Residue choices in a nanobody against RNA polymerase subunit sigma-70

The target is RNA polymerase subunit sigma-70 from Weissella, possibly one domain of it: MLSILEQEKELDVKQKQKNVKEFFEKELPIIMIRAHTSYIDLESPLIDDMPKVKHNDNTTDTKLTVYMQSKIWLSQILEAMQAVPERPRAFLKYQYLQRLKWLEIEDITGYSSRSGLHFLNQGFISFANAFVDIYDFRAWLN
The binder is a nanobody, and its starting sequence is the first reference: QVQLQESGGGLVQAGGSLRLSCAASGSDISKLEVGWYRQAPGKQREFVAISYKELEGFAGSVKGRFTISRDNAKNTVYLQMNSLEPEDTAVYYCNVNKIKAQYWGQGTQVTVSA

Co-folded model of the target and the binder:
């Protein structure tokens, strides 16, 4: 039986993993849309100039701010993903950037969905640790 | 967690220059998005500038007149304001914009006389 401290540590880890998973499922796609970026674009440097095609009539500061903020956040997300160990990082990319189905991931990697989930969970924690300066995924932040 | 302190505001004649400073503690500013905003009396706070590493963006009203720089050793971001006009009169705020949290400084007054 785990000690009370060890039980609290495990619950904190599981909640952190849940929060990171939710972030990848719900927030990341929105950020990518607002940054005008697809997974194909992620294989190019994010240091490109601003889009050449502006919105019609108004180059409003609000729209520029949302676009720039989203590009910056995406850059920070990708940097944090590079800090994740290689195998967990690959599964994060397959699942959340390329949005492959588990059968496709299994075909590419040779790992079962159970093993893949283990790598994803490791990736969530590693990502959270690398991303702490941007957003802290600790359970008590809500 | 991030604490921000603006300085460098003051009274200046039109056409003059000021450099604002935003000193940060509690986080490494080199890893963070830093923005500058301003609020004139009776108006809503408006965007001035945003910076992250090599990425920069400026409001149209200040583009070409304002620039941003950083001193990472001092954990400080600067807003260089040139060719100031009376319409630039406002309280200037720096902010650190994390995805689900924003941190603001207290603001520094800039007054541009005709």
């Amino acid at each position: 039986m785990l000690s009370i401290l060890e039980q609290e540590k495990e619950l904190d880890v599981k909640q952190k993993q849940k929060n990171v998973k939710e972030f990848f499922e719900k927030e990341l796609p929105i950020i990518m849309i607002r940054a005008h970026t697809s997974y194909i674009d992620l294989e190019s440097p994010l240091i490109d100039d601003m889009p050449k095609v502006k919105h019609n009539d108004n180059t409003t500061d609000t729209k520029l701010t949302v676009y720039m903020q989203s590009k910056i956040w995406l850059s920070q997300i990708l940097e944090a993903m590079q800090a994740v160990p290689e195998r967990p990082r690959a599964f994060l990319k397959y699942q959340y950037l390329q949005r492959l189905k588990w059968l496709e991931i299994e075909d590419i990697t040779g790992y079962s969905s159970r093993s893949g989930l283990h790598f994803l969970n490791q990736g969530f924690i590693s990502f959270a640790n690398a991303f702490v300066d941007i957003y802290d995924f600790r359970a008590w932040l809500n | 967690q991030v604490q921000l302190q603006e300085s460098g505001g003051g009274l200046v004649q039109a056409g003059g220059s000021l450099r604002l400073s935003c000193a940060a503690s509690g986080s490494d500013i080199s890893k963070l998005e830093v923005g500058w905003y301003r609020q004139a009396p009776g108006k809503q706070r408006e965007f001035v500038a945003i910076s992250y590493k090599e990425l920069e963006g400026f409001a149209g009203s200040v583009k070409g007149r304002f620039t941003i720089s950083r001193d990472n050793a001092k954990n400080t971001v600067y807003l260089q304001m040139n060719s100031l006009e009376p319409e630039d009169t406002a309280v200037y705020y720096c902010n650190v914009n994390k995805i689900k949290a924003q941190y603001w400084g207290q603001g520094t007054q800039v007054t541009v006389s005709a």
Every structure and every binding outcome below is computed from modelled complexes of the two chains; nothing was measured.

Begin with binder residue Lys98, counting straight along the chain shown. It sits in the third binding loop, CDR3. The model of the reference is too unsettled to say what this lysine touches. Arginine keeps the positive charge on a bulkier head. Had the designers chosen Lys98Arg, would the binder have held onto the target more firmly?

Prediction: No, less firmly. The new model is just as unsettled, so the contacts give no reason for the drop. The reference stays as it was.

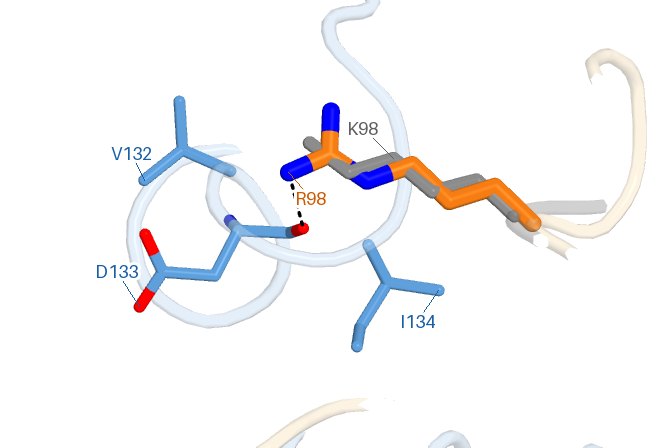
Close-up of Lys98Arg, with the old side chain gray, the new one orange, and target residues Val132, Asp133 and Ile134 blue. Dashes in these pictures mark polar contacts in a single prediction; the text counts only contacts that most of the models share.

Next comes Phe58 in CDR2, the second binding loop. Its contacts in the reference are also unclear. Valine is smaller and has no aromatic ring. What verdict would you give Phe58Val for binding the target?

Prediction: Favourable; binding goes up. Val58 itself only grazes the target's Val53, so its own contacts do not account for the gain. The design with Val58 becomes the reference, and its model is now clear enough to read.

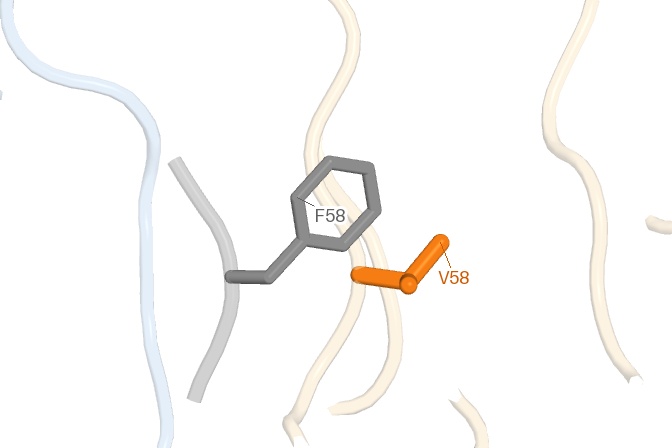
Close-up of Phe58Val, where no target residue is close enough to be drawn.

Ile99 lies in CDR3, among a largely greasy group on the target: Phe23, Ile31, Trp73, Ile77, Phe131, Ile134 and Tyr135. Proline is also nonpolar, but it is smaller and its ring stiffens the backbone. Tell me whether the Ile99Pro variant gains or loses affinity for the target.

Prediction: It loses affinity, and by a large margin. No reliable placement survives. Probably proline can neither fill the space isoleucine filled nor let the loop keep its shape. The reference is unchanged.

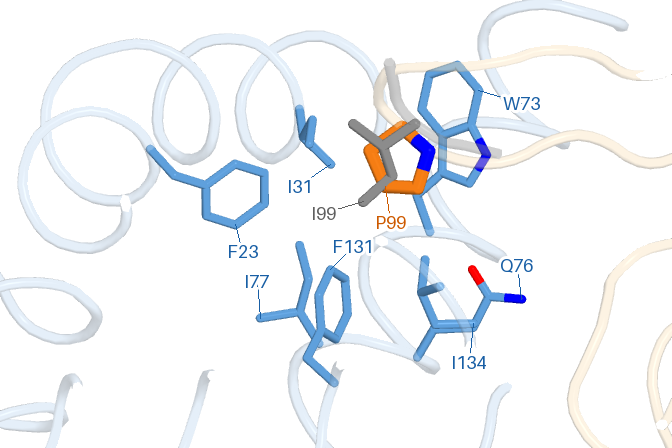
Close-up of Ile99Pro, with target residues Phe23, Ile31, Trp73, Gln76, Ile77, Phe131 and Ile134.

Glu33 is in CDR1, the first binding loop. It hydrogen-bonds to the target's Gln69 and rests against Ile72. Serine is shorter, still polar, and uncharged. Comment on whether Glu33Ser favours or disfavours binding to the target.

Prediction: It favours binding. Ser33 keeps both contacts. Elsewhere, the backbone of Asn97 gains a hydrogen bond to Trp73 and Lys98 now lies against Asp133, while Ile99 loses Ile77. Since the target has several acids around this site, shedding a negative charge may help. The design with Ser33 is the new reference.

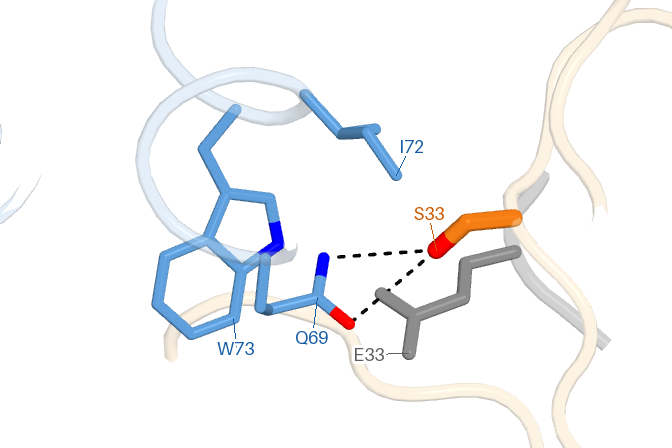
Close-up of Glu33Ser, with target residues Gln69, Ile72 and Trp73.

Tyr52, in CDR2, lays its ring against the target's Ile47, Ile72 and Gln76. Arginine is long as well, but charged and not aromatic. Had the designers chosen Tyr52Arg, would the binder have held onto the target more firmly?

Prediction: No, far less firmly. The model loses its settled placement. A likely reason is that a charged chain is a poor substitute for a ring beside two isoleucines. Tyr52 stays in the reference.

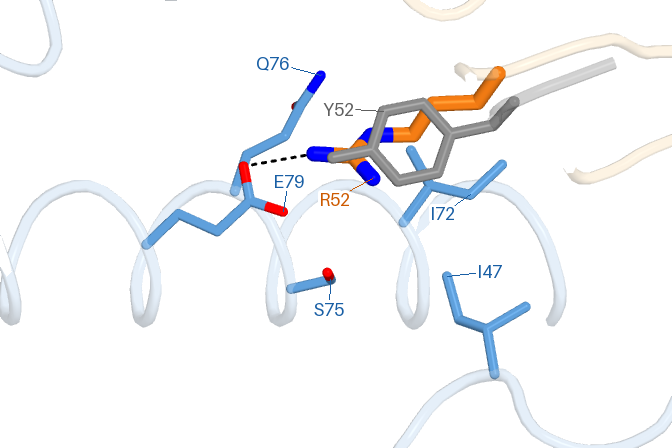
Close-up of Tyr52Arg, with target residues Ile47, Ile72, Ser75, Gln76 and Glu79.

If charge were the only problem, a greasy side chain might do at the same position. Valine is nonpolar but much smaller than tyrosine, which still meets Ile47, Ile72 and Gln76. What verdict would you give Tyr52Val for binding the target?

Prediction: Unfavourable; binding goes down steeply. Again no dependable placement remains. Being greasy is apparently not enough here, and the reach of the tyrosine ring probably matters too. The reference does not change.

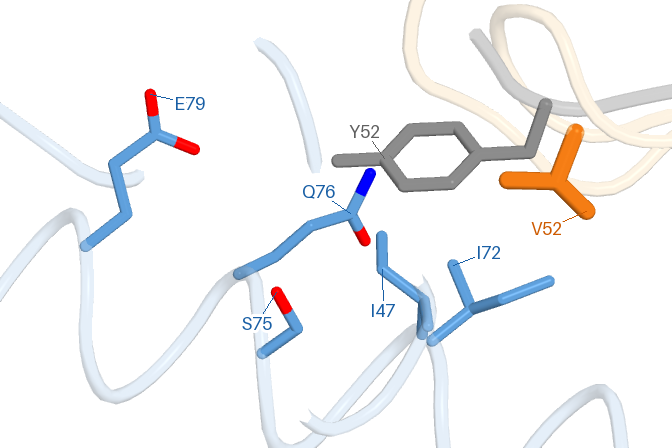
Close-up of Tyr52Val, with target residues Ile47, Ile72, Ser75, Gln76 and Glu79.

Asn97, in CDR3, hydrogen-bonds to the target's Gln69, and its backbone makes another hydrogen bond to Trp73. Lysine is longer and positively charged. Tell me whether the Asn97Lys variant gains or loses affinity for the target.

Prediction: It gains affinity. The backbone bond to Trp73 remains, and Lys97 lies along Gln69 instead of hydrogen-bonding to it. The longer chain perhaps covers more of the target, and its positive charge may suit the acidic surroundings. The design with Lys97 becomes the reference.

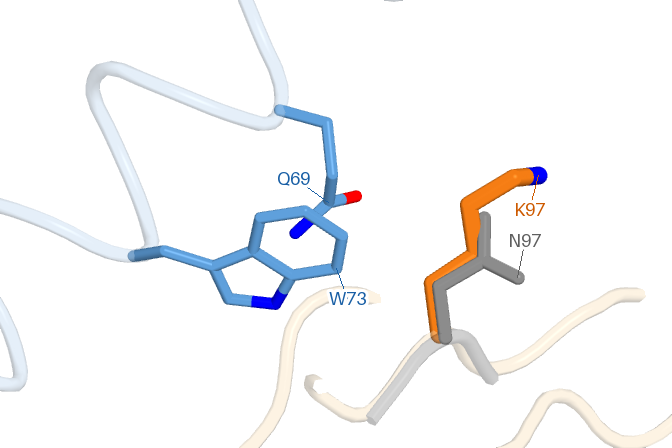
Close-up of Asn97Lys, with target residues Gln69 and Trp73.

Return to Lys98, whose contacts can now be read. Its side chain hydrogen-bonds to the backbone of the target's Asp133 and rests on Asp133 and Ile134. Leucine is greasy and uncharged. Comment on whether Lys98Leu favours or disfavours binding to the target.

Prediction: It does neither. Leu98 keeps Ile134 but gives up Asp133, while the binder's Phe47 picks up Val53. Greasy contact may roughly repay the lost polar one. The reference keeps Lys98.

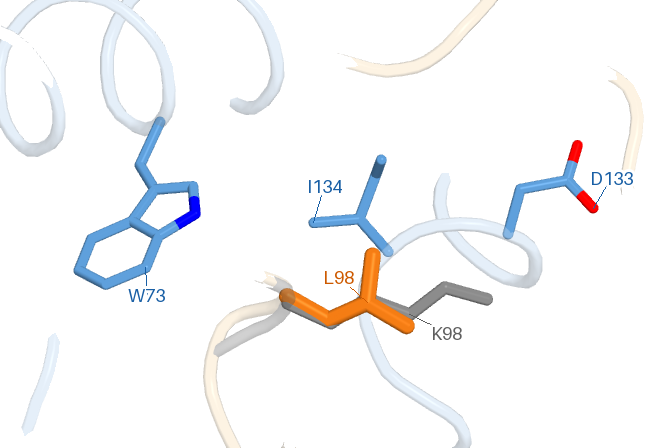
Close-up of Lys98Leu, with target residues Trp73, Asp133 and Ile134.

Position 58 in CDR2 now holds valine, which makes no steady contact with the target. This replacement puts back the phenylalanine of the starting sequence, in a binder that now carries Ser33 and Lys97. Had the designers chosen Val58Phe, would the binder have held onto the target more firmly?

Prediction: Yes, more firmly. Phe58 only brushes Met50 and Leu64, but nearby Phe47 gains Leu64, Ile50 gains Gln69 and Tyr52 gains Glu79. Valine was favoured earlier and phenylalanine is favoured now, so the effect seems to depend on the rest of the binder; the contacts do not show why. The design with Phe58 is the new reference.

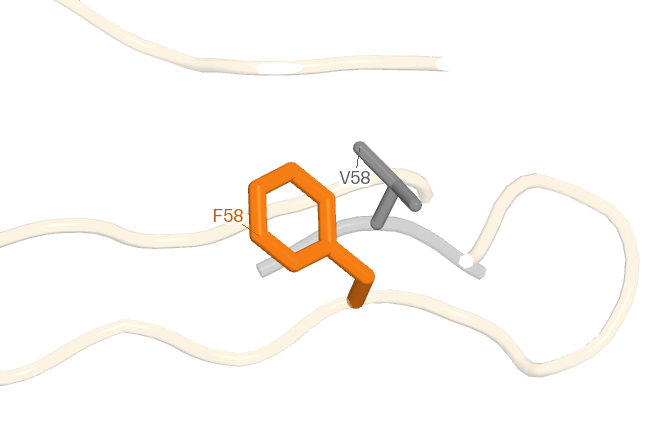
Close-up of Val58Phe, where no target residue is close enough to be drawn.

Ser33 in CDR1 hydrogen-bonds to the target's Gln69 and touches Ile72. Tyrosine keeps a hydroxyl group but adds a large ring. What verdict would you give Ser33Tyr for binding the target?

Prediction: Unfavourable; binding goes down by a wide margin. The settled placement disappears. The likeliest reason is size: a bulky ring may not fit where a small side chain does. Ser33 stays.

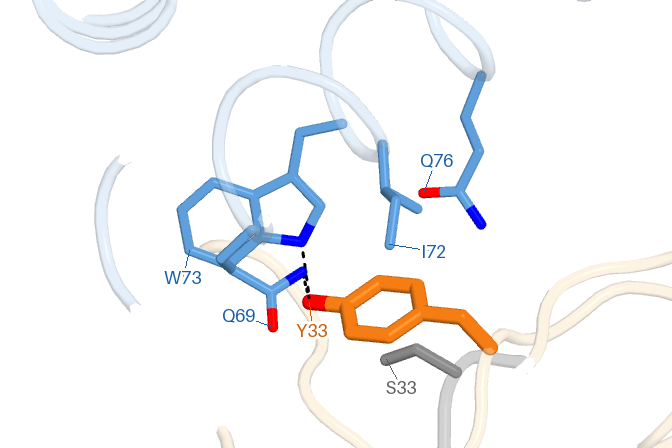
Close-up of Ser33Tyr, with target residues Gln69, Ile72, Trp73 and Gln76.

Lys100, in CDR3, forms a salt bridge with the target's Glu27 and rests against Tyr135. Isoleucine is greasy and cannot pair with an acid. Tell me whether the Lys100Ile variant gains or loses affinity for the target.

Prediction: It loses affinity. Ile100 still lies against Tyr135, but the salt bridge is gone, leaving Glu27 without its partner. That loss probably explains the result. The reference is unchanged.

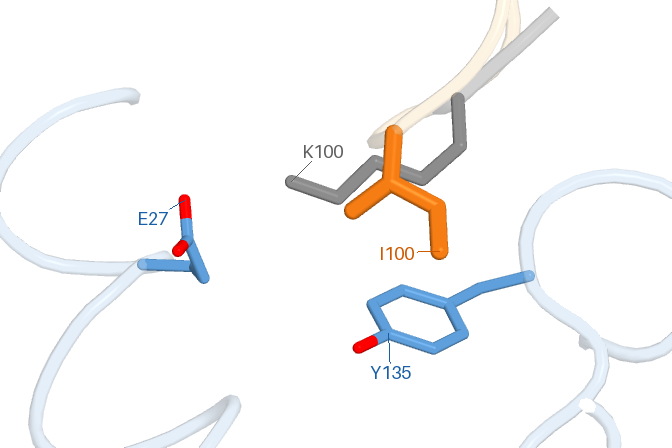
Close-up of Lys100Ile, with target residues Glu27 and Tyr135.

Arginine at position 52 can be asked about again, because the reference has changed. Tyr52 now touches Ile72, Gln76 and Glu79, and also hydrogen-bonds to Glu79, an acid that a positive charge might attract. Comment on whether Tyr52Arg favours or disfavours binding to the target.

Prediction: It disfavours binding, strongly. As before, no trustworthy placement is left. Possible attraction to Glu79 does not seem to make up for the missing aromatic ring. Tyr52 is kept.

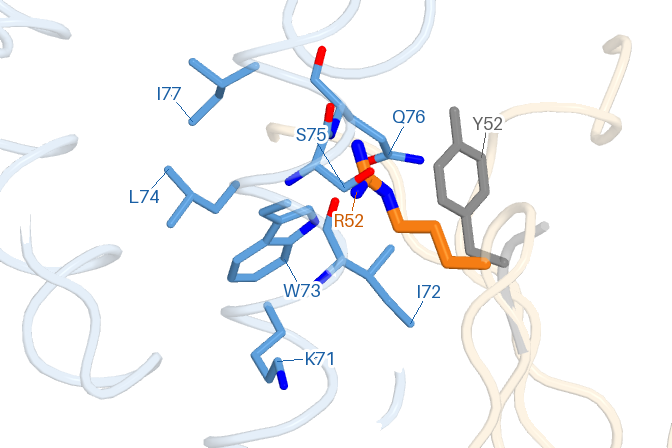
Close-up of Tyr52Arg laid onto the earlier design's pose, with target residues Lys71, Ile72, Trp73, Leu74, Ser75, Gln76 and Ile77.

Gly57, in CDR2, has no side chain and just grazes the target's Met50 and Met68. Alanine adds a single methyl group. Had the designers chosen Gly57Ala, would the binder have held onto the target more firmly?

Prediction: No, about as firmly as before. Ala57 sits more closely on Leu64 and Met68, but the extra contact is small, which may be why it changes little. The reference keeps Gly57.

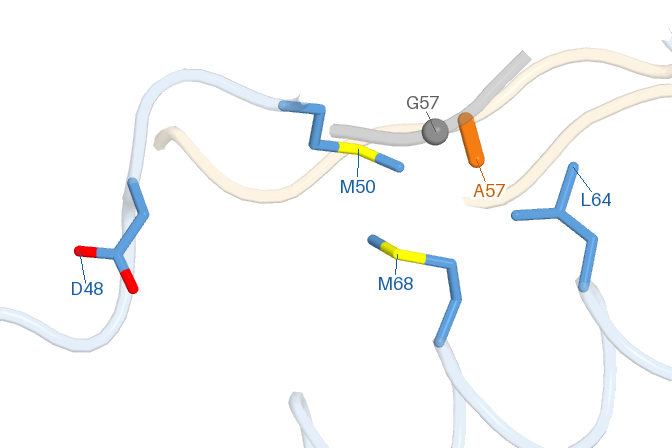
Close-up of Gly57Ala, with target residues Asp48, Met50, Leu64 and Met68.

Ala59, also in CDR2, lightly touches the target's Asp61 and Leu64. Methionine is long, flexible and greasy. What verdict would you give Ala59Met for binding the target?

Prediction: Neutral; binding is flat. Met59 has no steady contact at all, so the added length finds nothing to hold. The light touches lost were probably worth little. Ala59 remains.

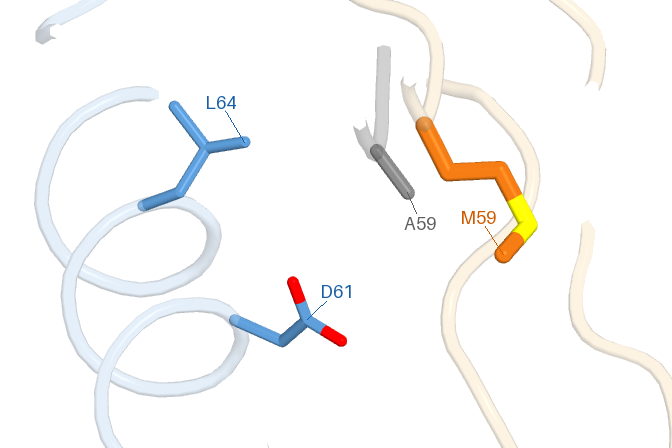
Close-up of Ala59Met, with target residues Asp61 and Leu64.

Isoleucine offers the same position a stiffer, branched side chain, starting from the same light touches on Asp61 and Leu64. Tell me whether the Ala59Ile variant gains or loses affinity for the target.

Prediction: Neither; affinity is unchanged. Ile59 merely brushes Asp61, while the binder's Lys31 comes to rest on Asp133. This position probably lies at the margin of the interface. The reference stands.

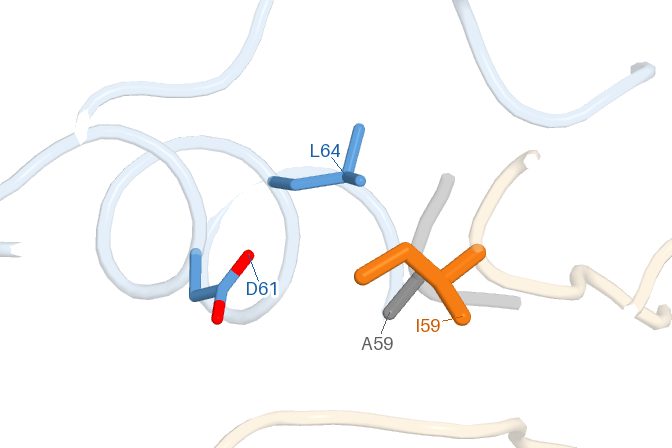
Close-up of Ala59Ile, with target residues Asp61 and Leu64.

Consider Gly57 once more, with its faint contacts to Met50 and Met68. Aspartate would bring a negative charge. Comment on whether Gly57Asp favours or disfavours binding to the target.

Prediction: It does neither. Asp57 lies against Leu64 and Met68, as alanine did. Neither greasy neighbour offers the charge a partner, which may be why nothing is gained. Gly57 is retained.

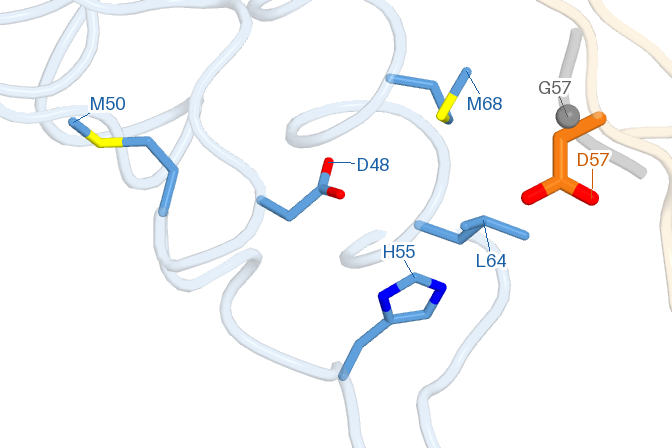
Close-up of Gly57Asp, with target residues Asp48, Met50, His55, Leu64 and Met68.

Lys100 still has its salt bridge to Glu27 and its contact with Tyr135. Histidine is shorter and aromatic, and can still form hydrogen bonds. Had the designers chosen Lys100His, would the binder have held onto the target more firmly?

Prediction: No, about as firmly as before. His100 hydrogen-bonds to both Glu27 and Tyr135 and stays against Tyr135. Keeping a polar link to Glu27, which isoleucine could not do, may be what preserves binding. The reference keeps Lys100.

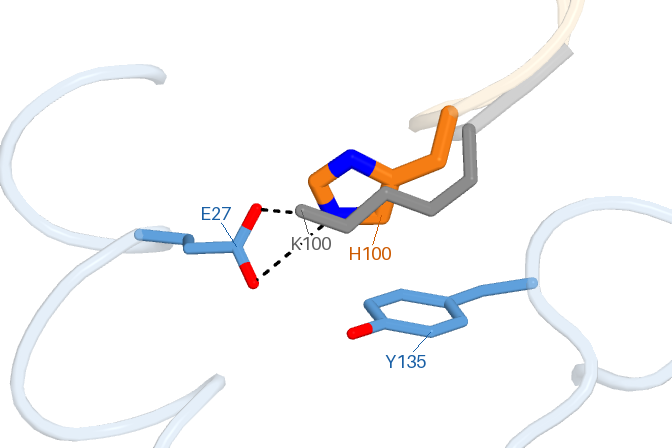
Close-up of Lys100His, with target residues Glu27 and Tyr135.

Lys98 hydrogen-bonds to the backbone of Asp133 and rests on Asp133 and Ile134. Alanine cuts the side chain back to a methyl group. What verdict would you give Lys98Ala for binding the target?

Prediction: Unfavourable; binding goes down sharply. Ala98 keeps only Ile134. Lys31 also loses its salt bridge with Asp133, and Phe47 loses Leu64. Leucine held level here, so the trouble may be too little side chain rather than the missing charge alone. The reference stays as it was.

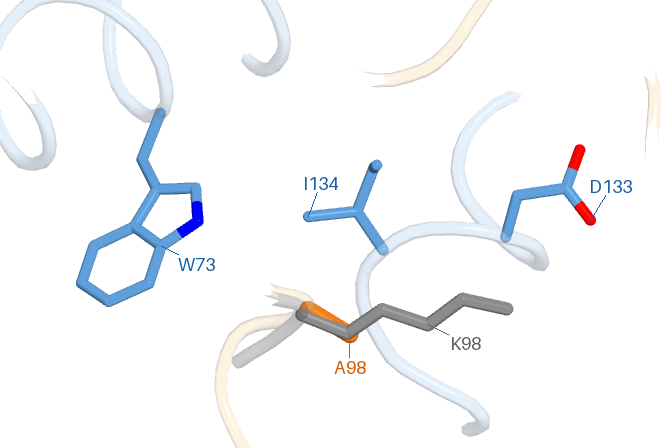
Close-up of Lys98Ala, with target residues Trp73, Asp133 and Ile134.

The overall best is therefore the reference carrying Glu33Ser/Asn97Lys relative to the start, with Phe58 restored. It is predicted to bind far better than the starting design, and its modelled interface is now confident: QVQLQESGGGLVQAGGSLRLSCAASGSDISKLSVGWYRQAPGKQREFVAISYKELEGFAGSVKGRFTISRDNAKNTVYLQMNSLEPEDTAVYYCNVKKIKAQYWGQGTQVTVSA

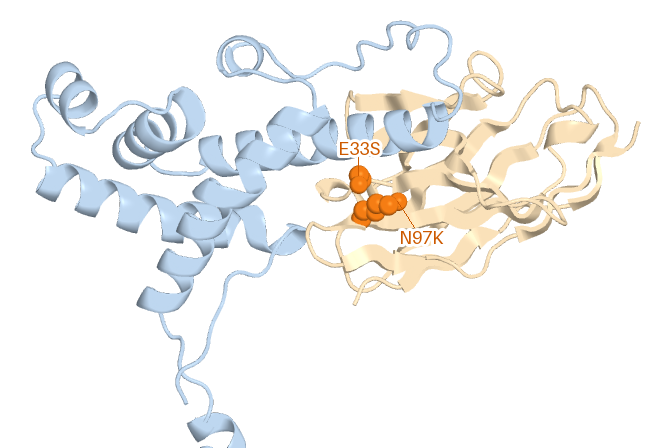
The whole final complex, with the target pale blue, the binder pale orange, and the side chains that differ from the start shown as orange spheres.

What does this target want from a binder? The predictions favor a greasy core ringed by positive charge. At position 99, isoleucine fills a pocket formed by Phe23, Trp73, Phe131, Ile134 and Tyr135; avoid proline. At position 52, keep the tyrosine, which meets Ile72, Gln76 and Glu79; both arginine and valine are predicted to cost a great deal. Phe47, Ile50 and Leu55 add further greasy contacts, though none of them was varied.

Around that core, the target's acids call for partners. Position 100 should keep a polar link to Glu27: lysine and histidine are predicted to serve about equally, isoleucine less well. Position 98 needs a side chain with some reach, since lysine and leucine come out level and alanine far behind; arginine also did worse, but only in the unsettled starting model. Lys31 and Lys53 pair with Asp133 and Glu79 in the final model, but were never tested by replacement. Glu46 sits near Asp61, a like charge that may be worth relieving, also untested.

Position 33 favors a small polar residue such as serine over glutamate, and tyrosine there is best avoided. At position 97, lysine is predicted to beat asparagine. Positions 57 and 59 tolerate every change tried, so they promise little. Position 58 is the caution: valine and phenylalanine each won in a different setting, so a preference found in one reference should be checked again in the next.